# Fitting a nanobody to a BrnT family toxin

The nanobody covered a surface of strands and loops on a bacterial BrnT family toxin. Nonpolar side chains formed a patch beside an accessible stretch of strand backbone, and the toxin's C-terminal tail lay nearby. All structures and binding effects described here came from computation, not measurement, and may be mistaken.

Target sequence: MKIEFDSNKSEKNSQERGLPFDNVKAFDWQTAVIIPDVRFDYPEPRLTATGFIDERLYVICFTLIAQGISVISFRKANKREVKKYEQQKSFSR

Starting nanobody: QLQLVESGGGLVQAGGSMRLSCAASRNITLDGTGWHRQAPGKQRELVAKIQYIFILYADSVKGRFTISRDNTKNTVYLQMNSLKVEDTAVYYCAAWDHRPEKTYWGQGTQVTVSS

Predicted complex (target, then binder):
């Protein structure tokens, strides 16, 4: 899967959060919960994935591109998002 | 609120092919969808799932089964090739409704693979 991103956004995220966008390469898409943003009629669909890197949950905002994704934002999941992820997995099982 | 109806099951010889279809009662473009199966006396297991560009297969079916979706027809497909006796099961269509975070299940279709 192709992963693209704005290098300036990745550098800013690395400075502010310690999370360069290259770390998205380790994200577990197999168990991720993916929720589309339907609030607006975006030119490109915006999606939010909650999923693991190692043993911790993260949230990725992204758009779809040919053969992959374009990363918009990348951060650790908060407590509410962790609870929502666990509820979603309980229903999907 | 979401109904799923499977079709295409039946009897097939080992080594043969079969295509399952799952018709949804509404647009499923934003939903995750997939196929599960349950053999007699076993737990229901994931076979394949698809959401947008993300596709996952169970290891037991990789290279033999292909999931696809036609969003204009609200239909999910499972192409099953090189069928084995151990693929015998009731196959269920599933969809993850993204808003209420709920899973919907079809009634199932029997697939029987004879040697």
């Amino acid at each position: 899967m192709k992963i693209e991103f704005d290098s300036n956004k990745s550098e800013k995220n690395s400075q502010e959060r310690g999370l360069p966008f290259d770390n998205v390469k380790a994200f577990d898409w197999q168990t991720a919960v993916i929720i589309p943003d339907v609030r607006f009629d975006y030119p490109e669909p915006r999606l939010t994935a909650t999923g693991f890197i190692d043993e911790r949950l993260y949230v990725i905002c992204f758009t779809l591109i040919a053969q992959g994704i374009s990363v918009i934002s990348f951060r650790k999941a908060n407590k509410r998002e962790v609870k929502k992820y666990e509820q979603q997995k309980s229903f999907s099982r | 609120q979401l109904q799923l109806v499977e079709s295409g099951g039946g009897l097939v010889q080992a080594g043969g092919s079969m295509r399952l279809s799952c018709a949804a009662s509404r647009n499923i473009t934003l939903d995750g969808t997939g196929w599960h199966r349950q053999a007699p006396g076993k737990q229901r297991e994931l076979v394949a799932k698809i959401q947008y560009i993300f596709i996952l297969y169970a290891d037991s079916v990789k290279g033999r089964f292909t999931i696809s979706r036609d969003n204009t027809k609200n239909t999910v497909y499972l192409q099953m090739n090189s069928l084995k006796v151990e693929d015998t099961a009731v196959y269920y269509c599933a969809a993850w409704d993204h808003r209420p975070e709920k899973t919907y299940w079809g009634q199932g279709t029997q697939v029987t693979v004879s040697s």

Residues were numbered sequentially along each chain, without an antibody numbering scheme. Of the binder's three recognition loops, CDR2 lay across the nonpolar patch around target Met1, Ile34 and Leu64. CDR1 met target Pro36, while CDR3 reached both that proline and the tail. Each step introduced mutations into the template, meaning the best nanobody so far.

## CDR2 and CDR3 across the site

Step 1 combined lysine 49 to tyrosine with phenylalanine 54 to valine, and was predicted to diminish binding greatly. Binder Phe54 had nestled among target Met1, Trp29, Ile34 and Phe62, whereas binder Lys49 had only grazed target Gln30. The variant could not be placed reliably on the toxin. Valine may have been too small to fill the ring's space, but the effects of the two mutations could not be separated.

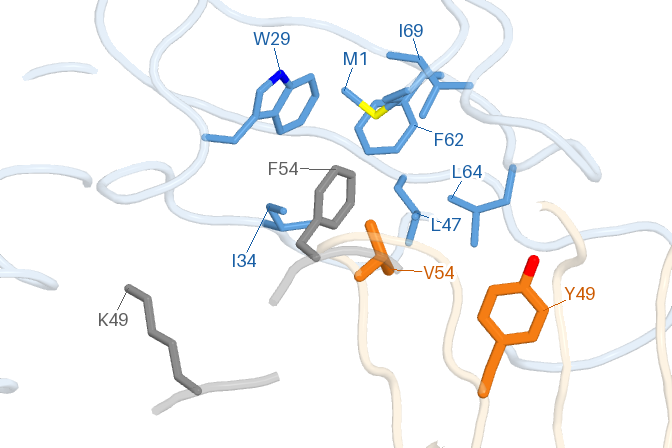
Phenylalanine 54 to valine and lysine 49 to tyrosine, with old side chains gray, new ones orange, and target residues including Met1, Trp29, Ile34 and Phe62 blue. Dashes in these pictures mark polar contacts in a single prediction; the discussion ignores those that don't recur across predictions.

In step 2, glutamine 51 to tryptophan and tryptophan 96 to asparagine were together predicted to diminish binding sharply. Binder Gln51 had formed a hydrogen bond with the backbone of target Ile34, and binder Trp96 had rested against target Ser92. No dependable model of the complex emerged. Crowding at the strand, lost surface at the tail, or both could have been responsible.

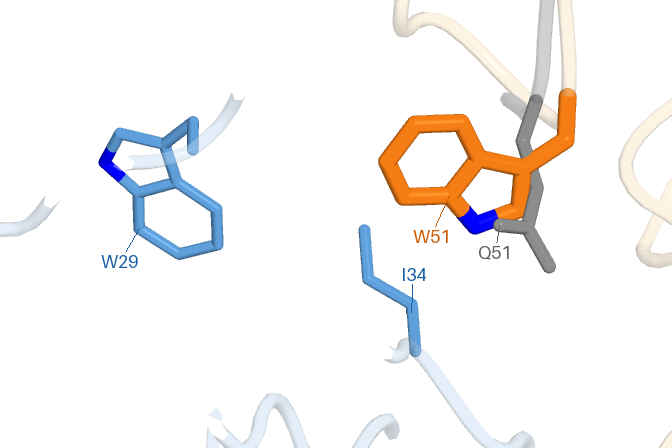
Glutamine 51 to tryptophan beside target Trp29 and Ile34, with the variant overlaid on the template's pose.

Step 3, glutamate 101 to aspartate, left predicted binding about the same. The shorter acid kept the contact with target Gln88 and added a hydrogen bond to it. Exposed hydrogen bonds compete with water, which may explain why this one brought no clear benefit. The template was retained.

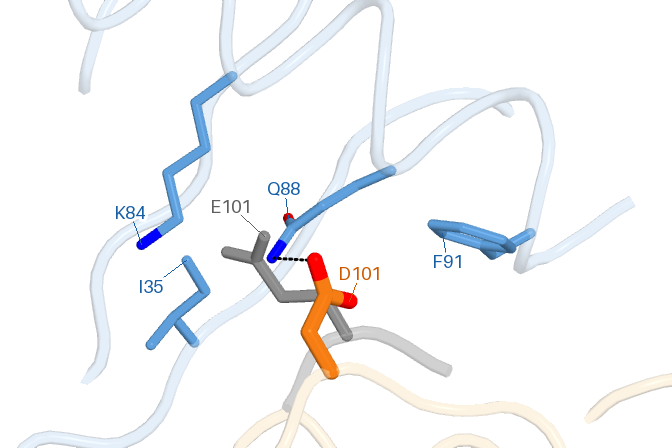
Glutamate 101 to aspartate, with target Ile35, Lys84, Gln88 and Phe91.

## The nonpolar patch and its borders

Isoleucine 53 to valine, in step 4, was predicted to diminish binding. The binder's isoleucine had lain against target Met1, Leu64 and Gly68, while the variant's placement was uncertain. Valine has the same branching but one less carbon, so the result suggested that the patch needed the full reach of isoleucine.

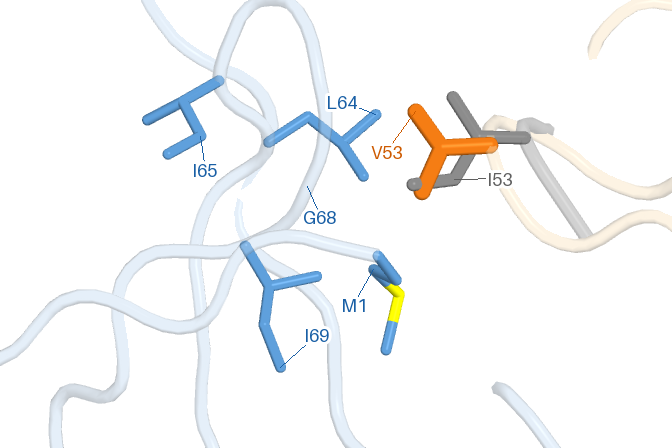
Isoleucine 53 to valine near target Met1, Leu64 and Gly68.

Step 5 changed phenylalanine 54 to tyrosine, which also diminished predicted binding. No trustworthy arrangement was found for the variant, but the original ring's neighbours, target Met1, Trp29, Ile34 and Phe62, were largely nonpolar. An added hydroxyl would probably have crowded them or shed its water without finding a hydrogen-bond partner.

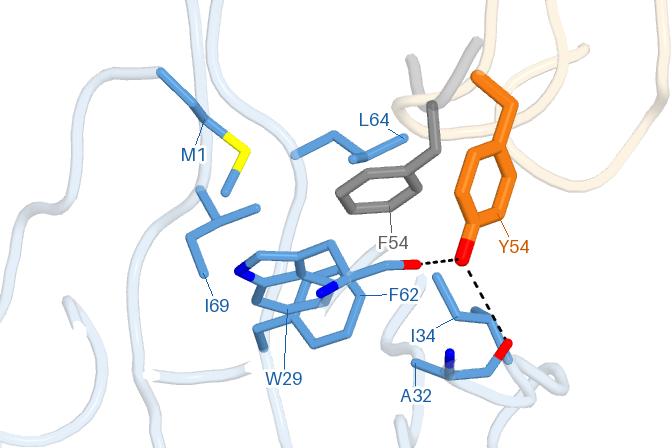
Phenylalanine 54 to tyrosine among target Met1, Trp29, Ile34 and Phe62.

With leucine 30 to isoleucine in step 6, predicted binding was essentially unchanged. Both side chains leaned on target Pro36, although the nanobody shifted on the toxin. This contact apparently accepted either shape of hydrocarbon, and the template kept its leucine.

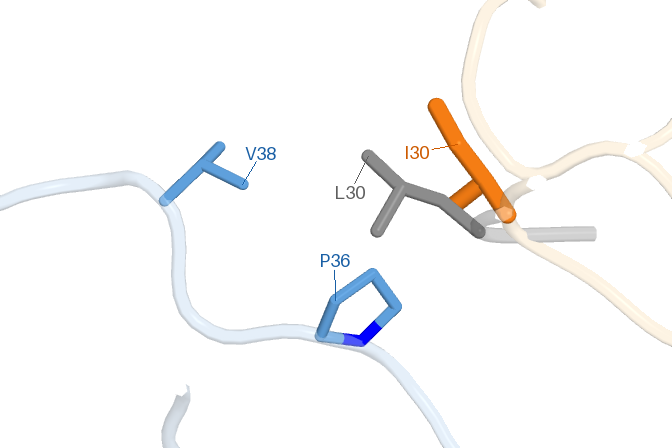
Leucine 30 to isoleucine beside target Pro36 and Val38.

Step 7, tryptophan 96 to tyrosine, was predicted to diminish binding. The binder's tryptophan had covered target Ser92, and the tyrosine's contacts could not be established. Aromatic character alone seemed insufficient. A need for the broad indole ring would also fit the result with asparagine in step 2.

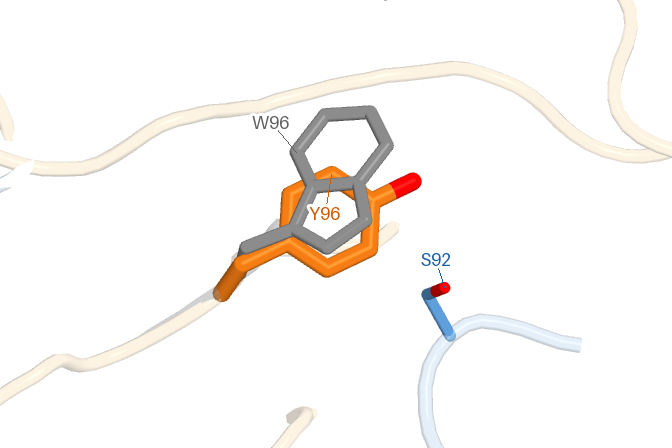
Tryptophan 96 to tyrosine next to target Ser92.

In step 8, tyrosine 52 to phenylalanine diminished computed binding. Binder Tyr52 had sat against target Ile34, Leu47 and Leu64, and the variant had no well-defined position. Those nonpolar contacts did not explain why removing a hydroxyl should matter.

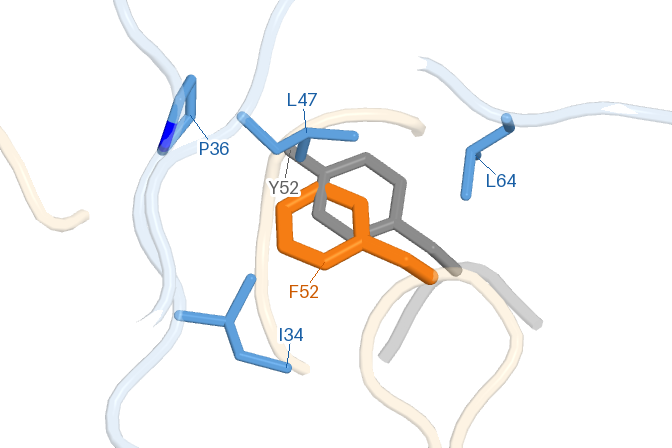
Tyrosine 52 to phenylalanine, with target Ile34, Pro36, Leu47 and Leu64.

Glutamine 51 to tyrosine, made alone in step 9, was predicted to diminish binding severely. It removed the amide that had bonded to the backbone of target Ile34, and no convincing complex resulted. Like tryptophan in step 2, tyrosine can form hydrogen bonds, but its bulky, rigid ring probably could not present a polar group where the flexible glutamine had.

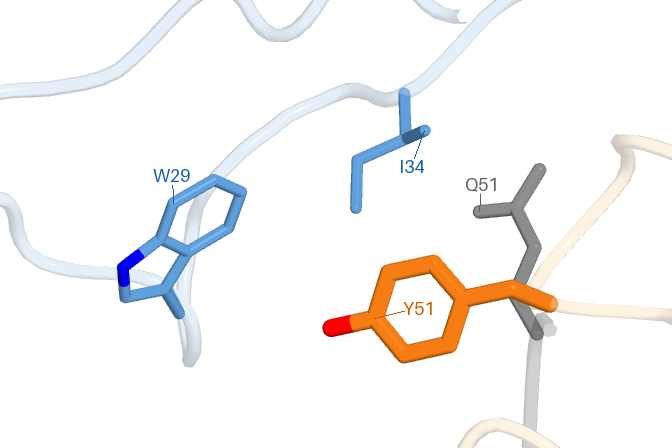
Glutamine 51 to tyrosine near target Trp29 and Ile34.

## The flanks of CDR2 and CDR3

Step 10 paired lysine 49 to leucine with glutamate 101 to aspartate, and predicted binding fell steeply. The original residues had met target Gln30 lightly and target Gln88 more closely, respectively, and the new contacts remained unresolved. Because the aspartate alone had been neutral, the leucine was the likelier cause, though the lysine's faint contact did not account for so large a loss.

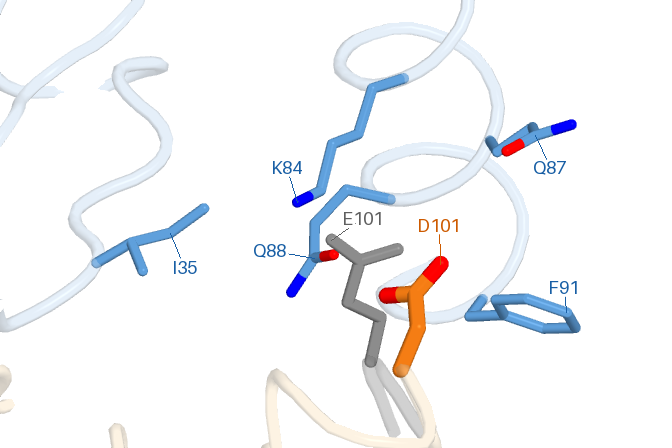
Glutamate 101 to aspartate near target Lys84, Gln87, Gln88 and Phe91, with the variant overlaid on the template's pose.

Threonine 103 to tyrosine, in step 11, made little difference to predicted binding. The threonine had brushed target Phe91, whereas the tyrosine settled against target Ser92. Exchanging one tail contact for another apparently offered no net advantage, and the mutation was not kept.

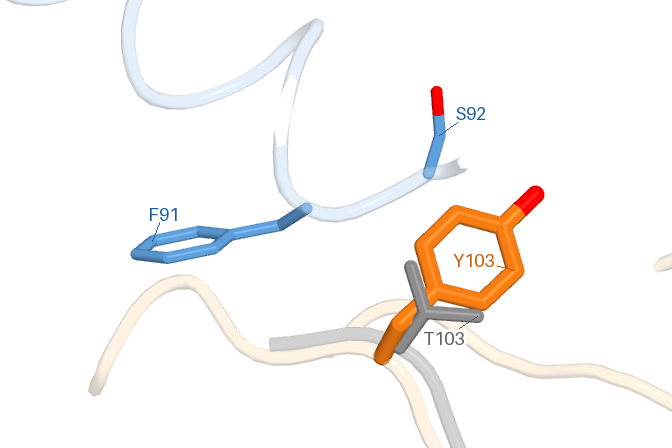
Threonine 103 to tyrosine beside target Phe91 and Ser92.

Step 12 reversed a charge, changing lysine 49 to glutamate, and was predicted to diminish binding. The variant could not be positioned with confidence, and the lysine's glancing contact with target Gln30 again explained little. Since aromatic, aliphatic and acidic replacements had all appeared in poorer designs, the long side chain with its positive tip may have mattered.

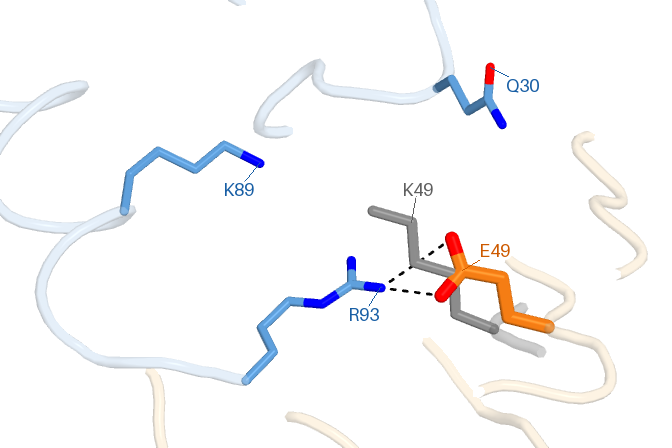
Lysine 49 to glutamate, with target Gln30, Lys89 and Arg93.

In step 13, isoleucine 53 to leucine and leucine 56 to isoleucine together diminished modelled binding. Binder Ile53 had fitted against target Met1, Leu64 and Gly68, and binder Leu56 against target Gln30, but the variant gave no reliable fit. Both mutations preserved size and nonpolar character, so branching probably mattered at one or both positions.

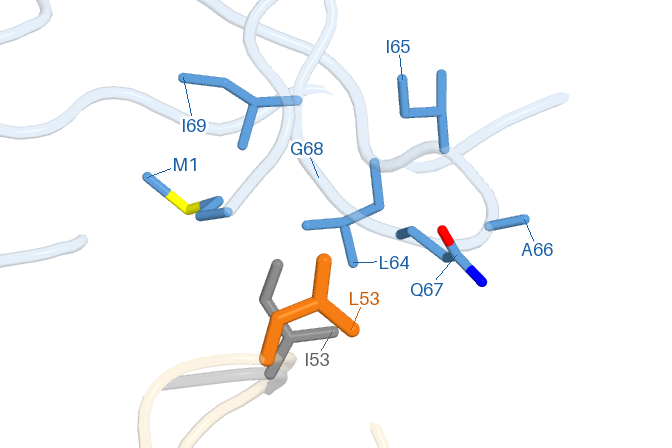
Isoleucine 53 to leucine near target Met1, Leu64, Gly68 and Ile69.

## The surface facing the target's tail

Step 14, glycine 32 to leucine, was predicted to boost binding. The glycine had made no lasting contact, whereas the leucine pressed against target Phe91. The binder's framework also joined in: His36 touched target Phe91 and hydrogen-bonded to its backbone, and binder Leu46 met target Ser92. The added hydrocarbon seemed to give the target's ring a nonpolar seat, helping the tail settle against the nanobody. This variant became the template.

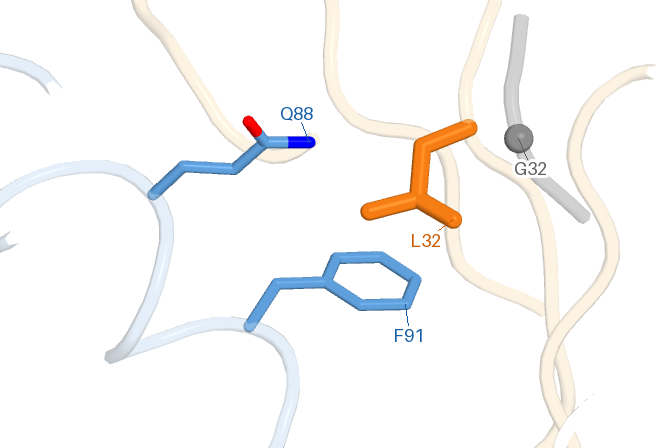
Glycine 32 to leucine, with target Gln88 and Phe91.

On that template, alanine 95 to phenylalanine in step 15 was predicted to diminish binding greatly. The large ring only skimmed target Phe91, just as the alanine had, and binder Trp96 gained a contact with target Ile35. These contacts did not explain the loss, although the extra bulk might have strained the base of CDR3.

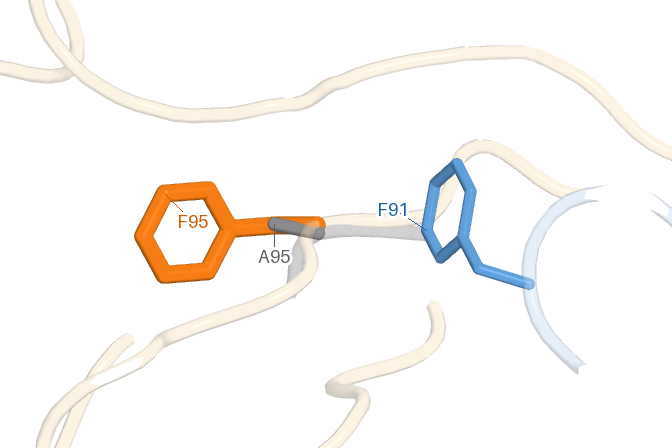
Alanine 95 to phenylalanine beside target Phe91.

## The CDR2 rings and the neighbouring loops

Step 16 combined phenylalanine 54 to leucine with threonine 103 to serine, and computed binding was much diminished. In the template, binder Phe54 lay among target Met1, Trp29, Ile34 and Phe62, and binder Thr103 now rested on target Phe91. The variant's orientation was uncertain. Each mutation removed nonpolar surface from a contact, so either could have contributed.

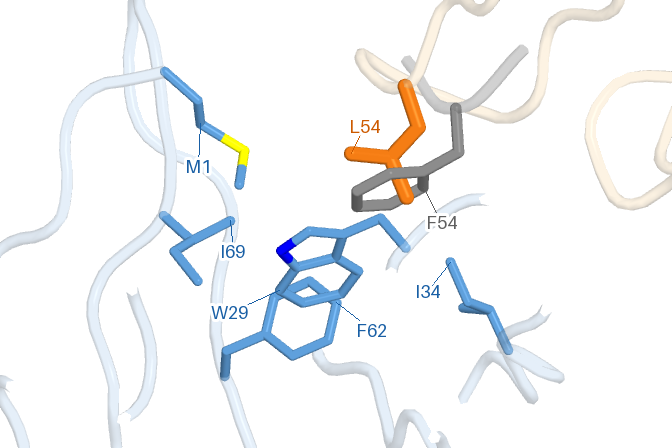
Phenylalanine 54 to leucine among target Met1, Trp29, Ile34, Phe62 and Ile69.

Leucine 30 to aspartate and tyrosine 52 to proline, in step 17, were predicted to diminish binding markedly. The leucine had covered target Pro36, and the tyrosine target Ile34, Leu47 and Leu64. No credible complex was obtained. Aspartate brought charge to a nonpolar contact, while proline removed an aromatic ring and constrained the backbone, making both plausible causes.

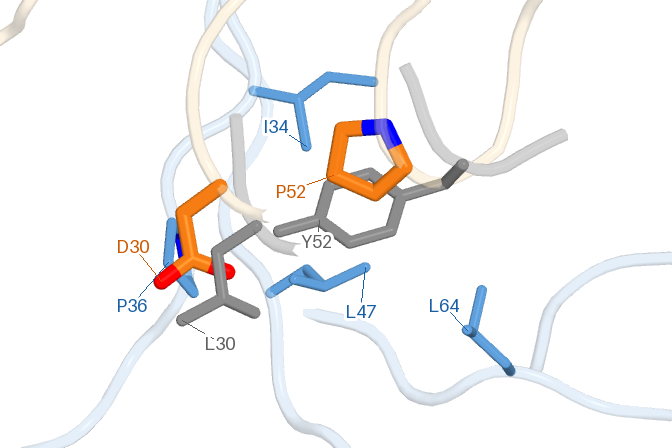
Tyrosine 52 to proline and leucine 30 to aspartate, with target Ile34, Pro36, Leu47 and Leu64.

## CDR3 and CDR1 along the tail

Step 18 repeated glutamate 101 to aspartate, now on the template carrying Leu32, and was predicted to boost binding. The glutamate had made marginal contact with target Lys84 and Gln87. The aspartate lightly touched target Gln88 instead, and binder Trp96 gained contact with target Val33. The mutation had been neutral in step 3, so the shorter acid perhaps helped CDR3 settle only once the tail was held by the binder's Leu32. It was carried into the template.

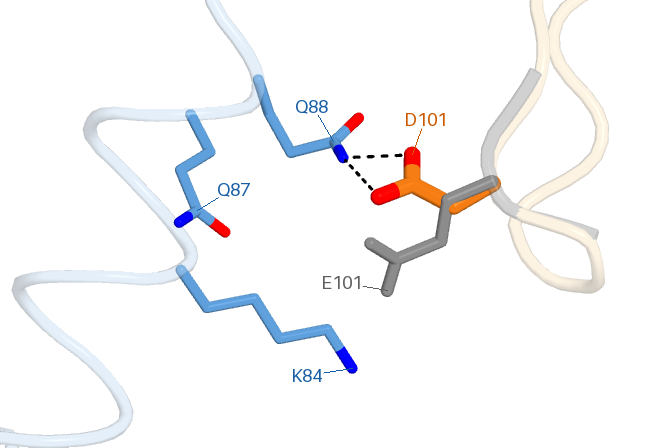
Glutamate 101 to aspartate beside target Lys84, Gln87 and Gln88.

In step 19, threonine 33 to valine together with proline 100 to alanine boosted predicted binding, and both were kept. The valine, like the threonine, only grazed target Phe91, and neither residue at binder position 100 held a steady contact. The gains appeared elsewhere: binder Leu32 reached target Ser92, binder Leu46 met target Phe91, and binder Lys49 hydrogen-bonded to the backbone of target Ser92. The benefit was probably indirect, through loop shape or flexibility, and could not be assigned to either mutation.

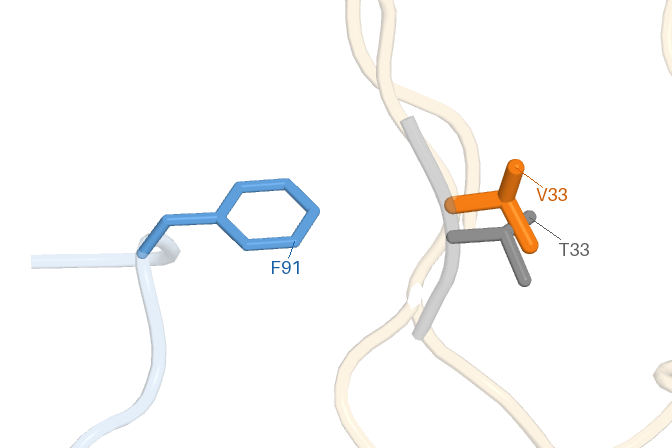
Threonine 33 to valine near target Phe91.

## The whole interface

The best design carried glycine 32 to leucine, threonine 33 to valine, proline 100 to alanine and glutamate 101 to aspartate. Together these were predicted to boost binding greatly over the start, and the interface was modelled with confidence.

Final nanobody: QLQLVESGGGLVQAGGSMRLSCAASRNITLDLVGWHRQAPGKQRELVAKIQYIFILYADSVKGRFTISRDNTKNTVYLQMNSLKVEDTAVYYCAAWDHRADKTYWGQGTQVTVSS

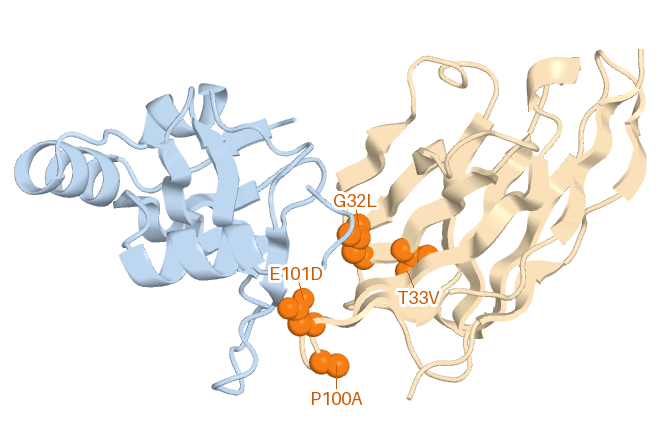
The whole final complex, with the target pale blue, the binder pale orange and side chains that differ from the start as orange spheres.

On the nonpolar patch, the predictions favored a closely fitted CDR2, with Tyr52 and Phe54 as its rings and Ile53 as its branched hydrocarbon. They also favored the slender amide of binder Gln51 for bonding to the backbone of target Ile34. Binder Lys49 supplied a long, charged side chain that finally bonded to the backbones of target Gln30 and Ser92. Against target Pro36, either leucine or isoleucine served at binder position 30.

At the tail, the predictions favored enclosing target Phe91, with a nonpolar Leu32 joining the binder's His36, Leu46, Ala94, Trp96 and Thr103. The broad ring of binder Trp96 spanned the target's strand and tail. With binder Leu32 present, the short acid Asp101 was preferred, as were Val33 and Ala100 as a pair.

The predictions argued against large rings at binder positions 51 and 95, a smaller side chain at 96, and replacing the lysine at 49. They also disfavored even conservative mutations at binder positions 52 to 54, where a difference of one methyl or hydroxyl group was enough to diminish predicted binding.